The target was a bacterial TfoX N-terminal domain-containing protein.

Target sequence: MNGFVDHLRDLFGLLGPIRARSMFGGHGLYHDGRMIALAMGEGVYLKTDEETRPAFAAAGCRPFEYAGKALSYWSVPAAAMDDPQAMLPWARLAHAAALRKARTPRRRPRGDRPPGRR

Starting minibinder sequence: QSPLDQMEFVIEWAQETGKAPKEQQSFLRDLVLYRTGDKKVAKIAENAARAYLENGDYQALEDAAKEIQKVLDAQ

This is the structural model for those sequences.
């Protein structure tokens, strides 16, 4: 059990339940079936889009960067890391961004994928 | 979560962030390398992602996932 991920479940508790999916070196955090956050190392980064990113930037938040490229997931103000009430407005922005990005359930790359269970 | 589930998730997430197919492949390789410390199996994962993305070869992902699991079990 990842203690940091459990902390994040508590931190997002006012938004609602969080489901974590592992990606070898980190976790994607889901609310309502949509990814709203990325947990890497000891950091959490919330999903943003063009509508919400200015609010993150104005608060001094920074994008998660990988291999020299900024991703659409941004840090939160320090106060939000200690207080679910402080996290809630940011989590709502992330959820709204996730809803706006909504598309047909994630398509696999082209080609035949076995439909059955393992 | 199985290595196969994680491989699918990494590719899916990389696509949603707008990564080109080559970047999707290298991102998976780098995460597998970080997780396992094994350059050989990380390369296997990259090659499997390429076969899957270019040709729809899902069996390649399944085979790579078994190799990743073997490395993890040996640790």

All structures and outcomes described here were predicted by computation, and none was measured in an experiment.

The first step made D30P in helix 2 of the binder, where D30 had hydrogen-bonded to target Y66 and rested against it. The binder with D30P was a far weaker predicted hit than the start, which remained the working design. No reliable bound arrangement emerged. Proline cannot replace the carboxylate's hydrogen bonding and lacks the backbone NH that a helix needs, so it probably disturbed both contact and fold.

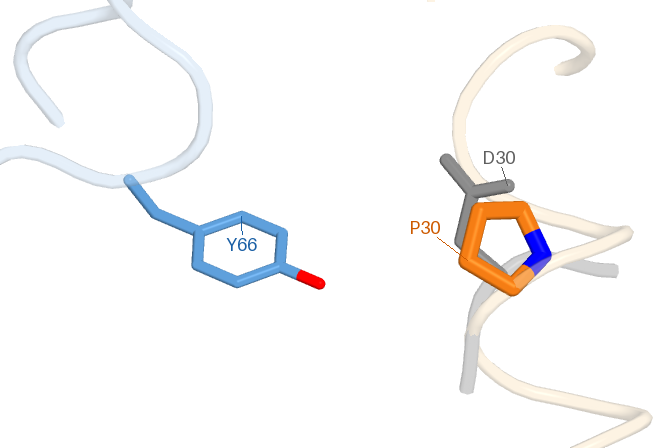
D30P beside target Y66, with the old side chain gray, the new one orange and target residues blue. Dashes in these pictures mark polar contacts in a single prediction; the text counts only contacts that most of the models share.

Next came I68M in helix 4, where the isoleucine had leaned on target F24. The predicted binding verdict was much worse, and the edit was dropped. The variant could not be placed on the target with confidence. The longer, more flexible methionine may have fitted poorly among the binder side chains surrounding that ring.

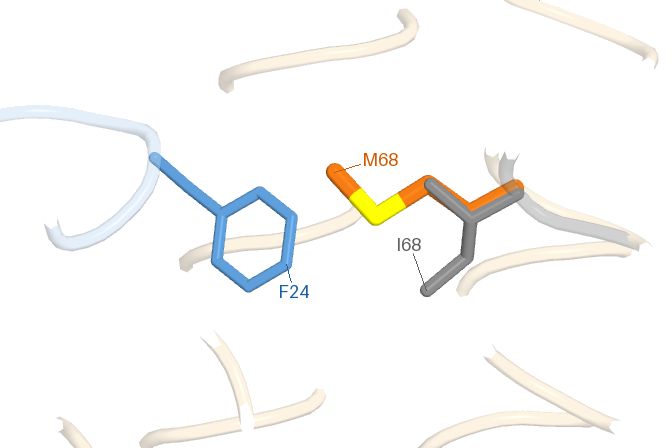
I68M near target F24, with the variant laid onto the earlier design's pose.

E12D shortened a helix 1 residue that had formed a salt bridge with target R21. The binder ended up with about the same predicted binding, and E12 stayed. The aspartate paired with target R108 instead, so one charge pair may have made up for the other.

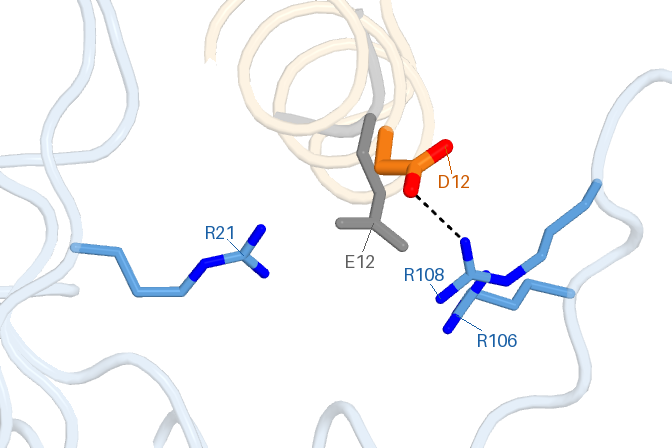
E12D with target R21, R106 and R108.

T17E changed a helix 1 threonine that had only grazed target Y73 and K101. The edit greatly strengthened predicted binding and entered the working design. E17 lay against target L71 and Y73 and hydrogen-bonded to S72, including its backbone. Elsewhere, binder E8 paired with target R113, binder S26 hydrogen-bonded to target Y66 and binder L31 met target M40, while binder V10 left target F24. Glutamate's extra reach likely brought it to hydrogen-bond donors too distant for threonine.

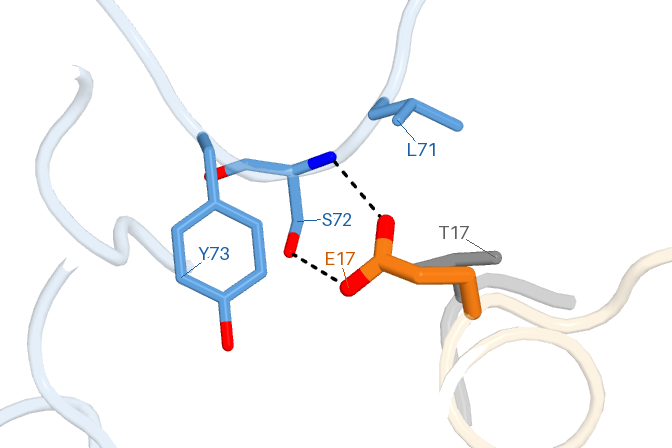
T17E with target L71, S72 and Y73.

Y52H altered helix 3, where the tyrosine had touched target G111 and hydrogen-bonded to its backbone. It left the modelled hold on the target about as it was and was not kept. H52 had no lasting target contact. Binder E16 gained a salt bridge to target K101, while the bond from binder S26 to target Y66 was among the losses. The tyrosine's contact seemed dispensable or easily offset.

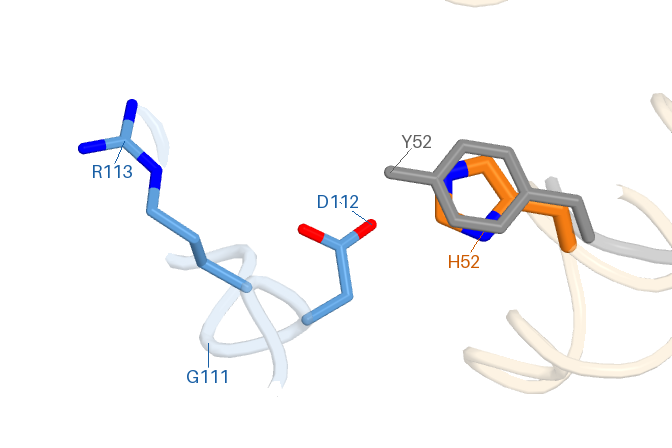
Y52H with target G111, D112 and R113.

Q6N trimmed a helix 1 glutamine that had sat against target S22 and F24 and hydrogen-bonded to the F24 backbone. This binder was a weaker predicted hit than the working design, so Q6 stayed. N6 kept those contacts and added hydrogen bonds to target S22 and the M23 backbone, but losses elsewhere included binder P3 against target F24. The shorter amide may have made its bonds at the expense of nearby packing.

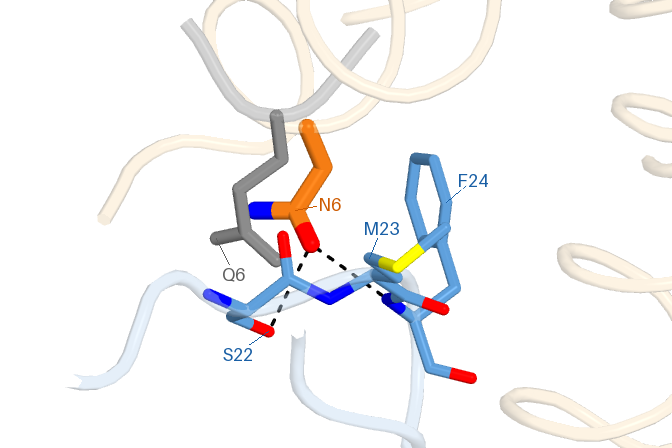
Q6N with target S22, M23 and F24.

V32L enlarged a helix 2 valine that had touched target F24. The computed binding verdict was steady, and the valine was retained. L32 met the same ring, suggesting room for a slightly larger aliphatic side chain but no reward for it.

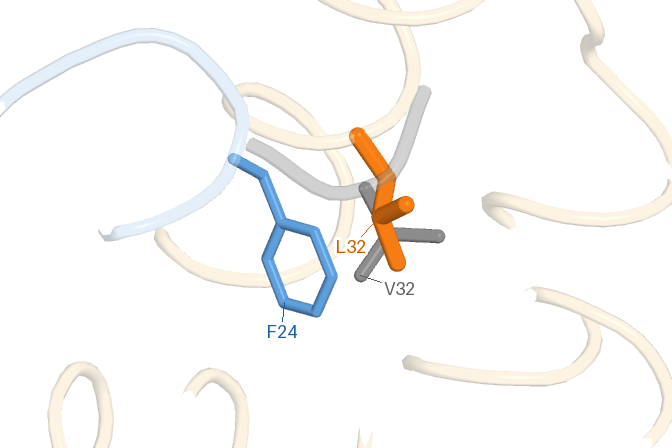
V32L beside target F24.

L28W replaced another helix 2 neighbour of target F24. With this edit, the binder was predicted to bind far worse, and L28 stayed. W28 still touched the ring, but binder W13 lost target M35 and binder S26 lost a backbone hydrogen bond to target Y66. New contacts, including binder Y34 on target M40 and F64, did not compensate. The bulky indole probably forced the surrounding interface to rearrange.

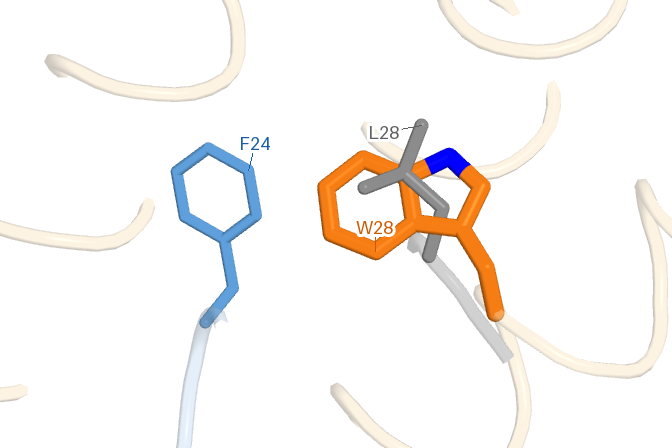
L28W beside target F24.

E8L removed the helix 1 charge that had paired with target R113. The edit left predicted binding essentially unchanged and was set aside. L8 found no consistent partner, and binder Q15 and Y52 parted from target P109 and G111, respectively. Contacts with this C-terminal stretch of the target appeared to contribute little.

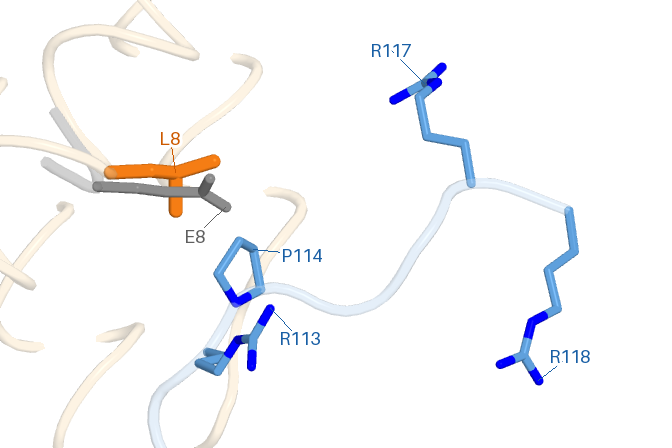
E8L with target R113, P114, R117 and R118.

V32Y returned to the helix 2 valine resting on target F24. It left the predicted hold far looser than that of the working design and was discarded. Y32 still reached the ring, but the binder shifted: its P3 lost target F24, and its Q6 lost both packing on target S22 and the bond to the F24 backbone. Since leucine had been tolerated, the larger, rigid tyrosine likely exceeded the available space.

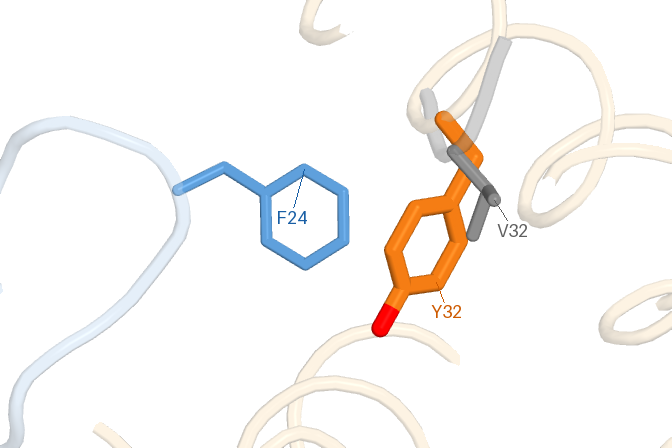
V32Y near target F24, with the old binder laid onto the new pose.

W13I reduced a helix 1 tryptophan that had spanned target M23, M35, L38, L71 and Y73. The resulting binder was a stronger predicted hit, and W13I joined T17E in the working design. I13 touched only target M23 and M35. Binder Q6 gained packing on target M23, binder E17 on target S72, and the backbone of binder E16 bonded to target K101, although binder S26 and D30 lost hydrogen bonds to target Y66. A compact hydrophobic side chain may have let the helix seat better.

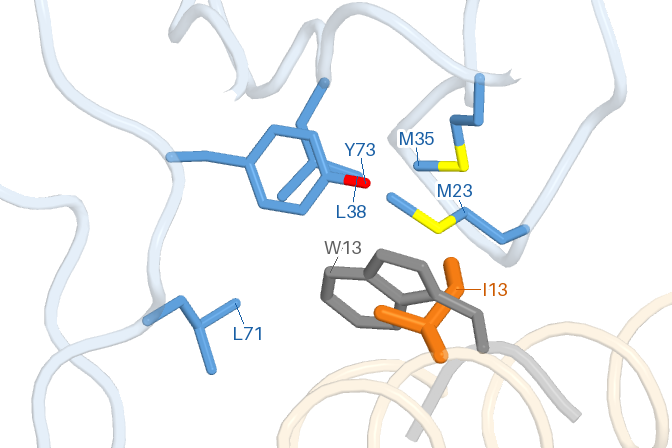
W13I with target M23, M35, L38, L71 and Y73.

K19R changed the loop after helix 1, where the lysine had hydrogen-bonded to the backbone of target A70. The verdict on predicted binding was little change, and the edit was not adopted. R19 preserved that bond and added contact with target K69. One long, positive side chain apparently served much like the other.

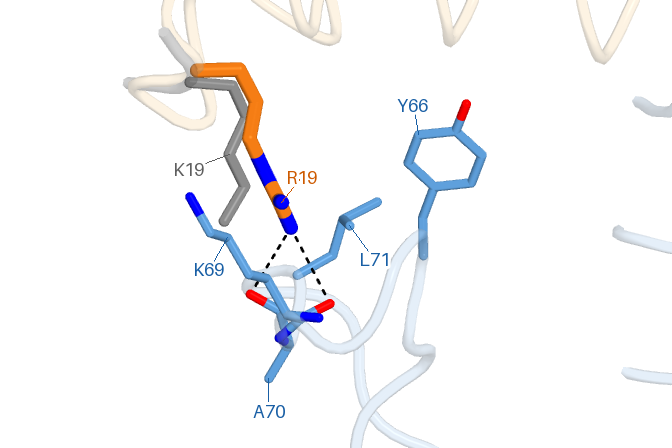
K19R with target Y66, K69, A70 and L71.

K19L put a hydrocarbon side chain in place of the same lysine, the partner of the target A70 backbone. The binder ended up binding better in the prediction, and the edit was carried forward. L19 gave up the hydrogen bond and lay along target K69. Binder E17 traded packing on target S72 for a salt bridge with target K47, binder E23 met target A67, and binder S26 regained its bond to target Y66. Arginine had also touched K69 without benefit, so removing positive charge near the target's lysines plausibly mattered.

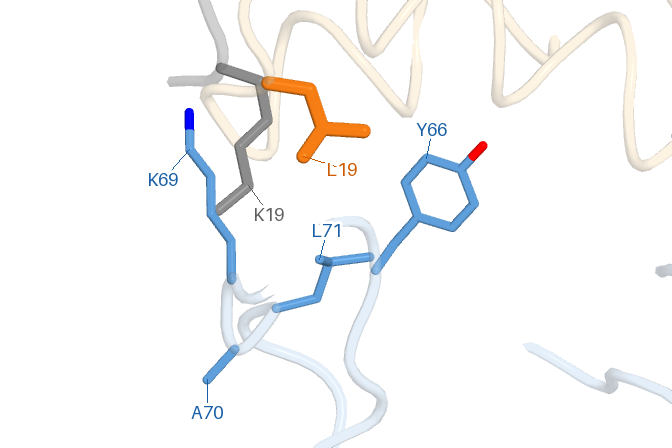
K19L with target Y66, K69, A70 and L71.

I68V shortened the helix 4 isoleucine adjoining target F24. The edit left computed binding about where it had been, and I68 remained. V68 only brushed the ring. Taken with the methionine result, this suggested that a compact, β-branched shape mattered more here than close contact with the target.

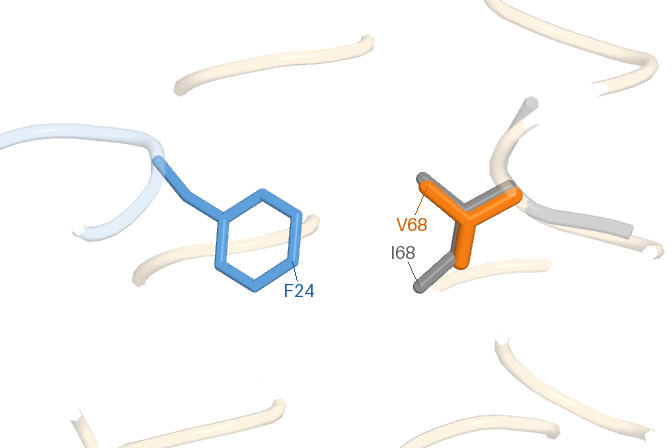
I68V beside target F24.

L31R introduced a charge in helix 2, where the leucine had rested on target M40. The expected hold stayed level with the working design, which kept L31. R31 maintained that contact, touched target F24 and hydrogen-bonded to its backbone. Arginine's aliphatic stem probably stood in for leucine, while the new bond may only have repaid the cost of partly burying a charge.

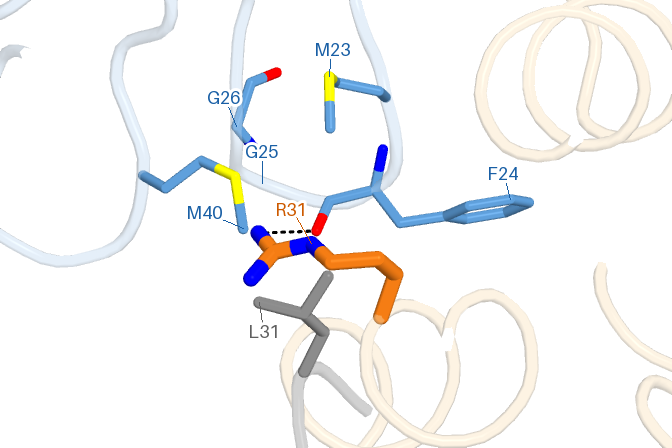
L31R with target M23, F24, G25, G26 and M40.

F9H exchanged a helix 1 ring that had covered target R21, M23, G28, Y30 and M35. The binder with F9H was a comparable predicted hit and was not taken forward. H9 lost target G28 and M35 but hydrogen-bonded to target Y30 and the S22 backbone. The polar gains seemed to balance the reduced packing.

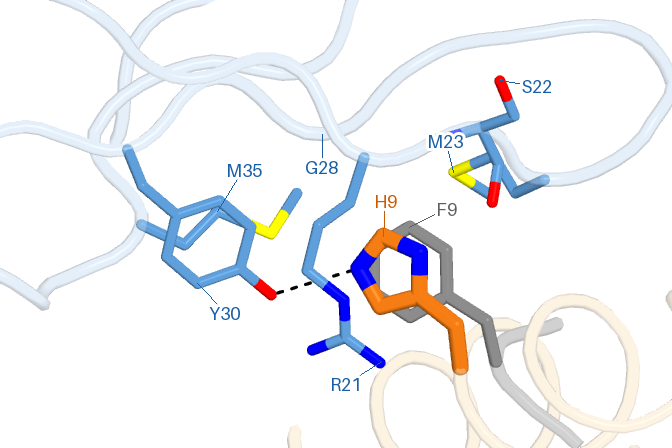
F9H with target R21, S22, M23, G28, Y30 and M35.

E23R reversed the charge of a helix 2 glutamate that had touched target A67 and formed a salt bridge with target K69. The modelled binding verdict was steady, and E23 stayed. R23 retained only the A67 contact, and binder I13 slipped off target M23. The salt bridge may have been worth little, as is common for charge pairs exposed to water.

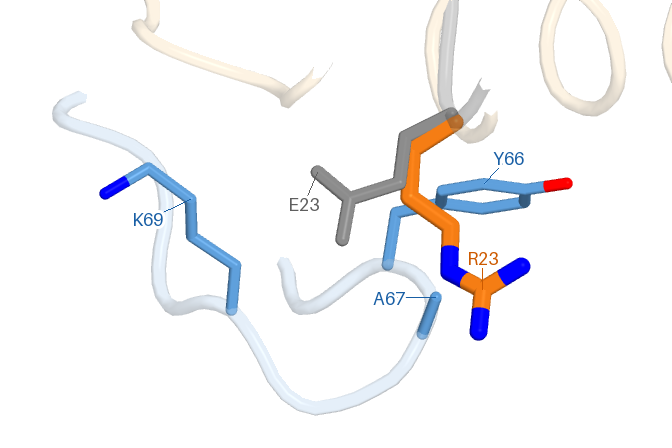
E23R with target Y66, A67 and K69.

D5Q neutralized a helix 1 aspartate that had scarcely reached target R21. The binder was predicted to bind about as well as before, and the edit was left out. Q5 made no persistent target contact, while binder F27 gained and binder I13 lost contact with target M23. The position was probably too peripheral to matter much.

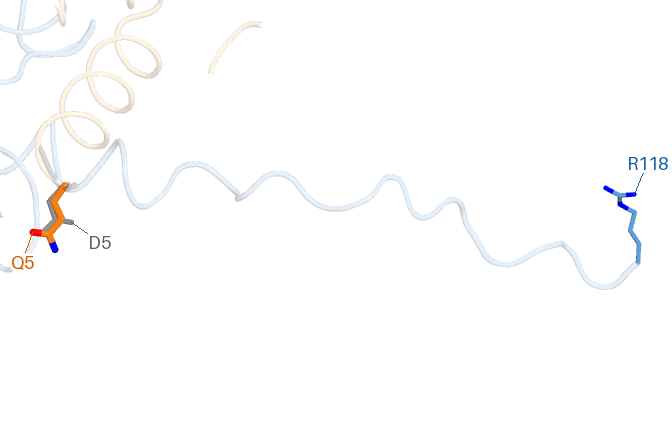
D5Q with target R118.

F9D placed a small acid in helix 1 where the phenylalanine had contacted target R21, M23, G28, Y30 and M35. The edit left predicted binding roughly as it was, and F9 was retained. The binder shifted, with D9 touching target M23 and taking over the salt bridge to target R21 from binder E12. Binder L31 gained a hydrogen bond between its backbone and that of target G25, and binder E8 and Y58 engaged target R113. These gains may have offset the lost ring.

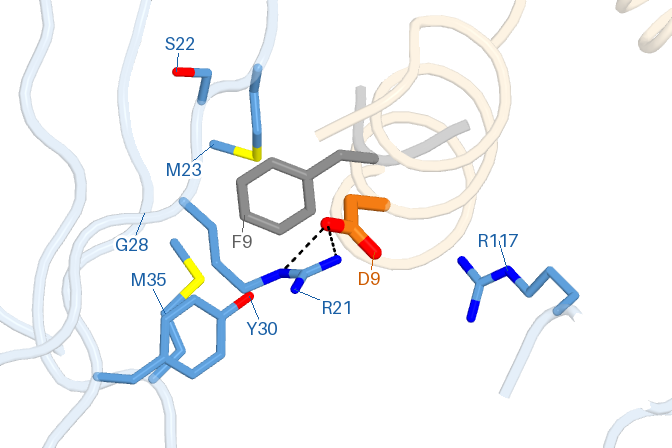
F9D with target R21, S22, M23, G28, Y30, M35 and R117.

The best design overall carried W13I, T17E and K19L. It ranked far above the start in predicted binding, and its interface was modelled with confidence.

Final sequence: QSPLDQMEFVIEIAQEEGLAPKEQQSFLRDLVLYRTGDKKVAKIAENAARAYLENGDYQALEDAAKEIQKVLDAQ

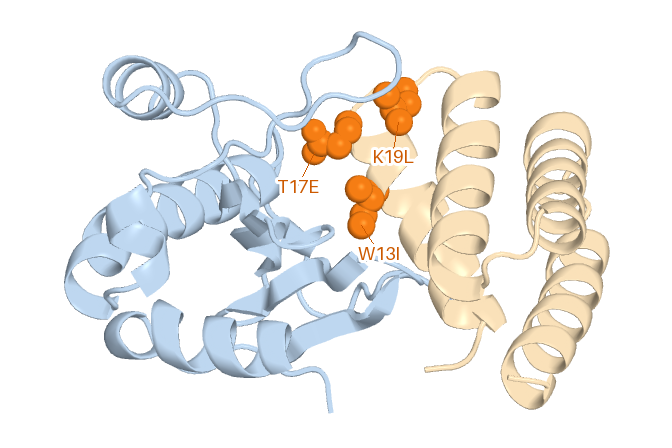
The final complex, with the target pale blue, the binder pale orange and the side chains changed by W13I, T17E and K19L as orange spheres.

The predictions favored a binder that surrounded target F24 with mostly hydrophobic side chains of moderate size, here binder P3, M7, L28, V32 and I68 together with R35. Leucine was tolerated at binder position 32 and valine at 68. Along helix 1, they favored glutamine over asparagine at 6, isoleucine over tryptophan at 13 against target M23 and M35, and above all glutamate at 17, reaching target S72 and K47. In the following loop, leucine at 19 suited target K69 better than a positive residue did. Binder S26, F27 and D30 held target Y66, although only proline at 30 was tried there.

Binder positions 5, 8, 9, 12, 23, 31 and 52 accepted the substitutions tried without clear gain, and extra hydrogen bonds alone did not ensure better predicted binding. The changes most strongly disfavored were large aromatic residues at binder positions 28 and 32, methionine at 68, and proline at 30 within helix 2.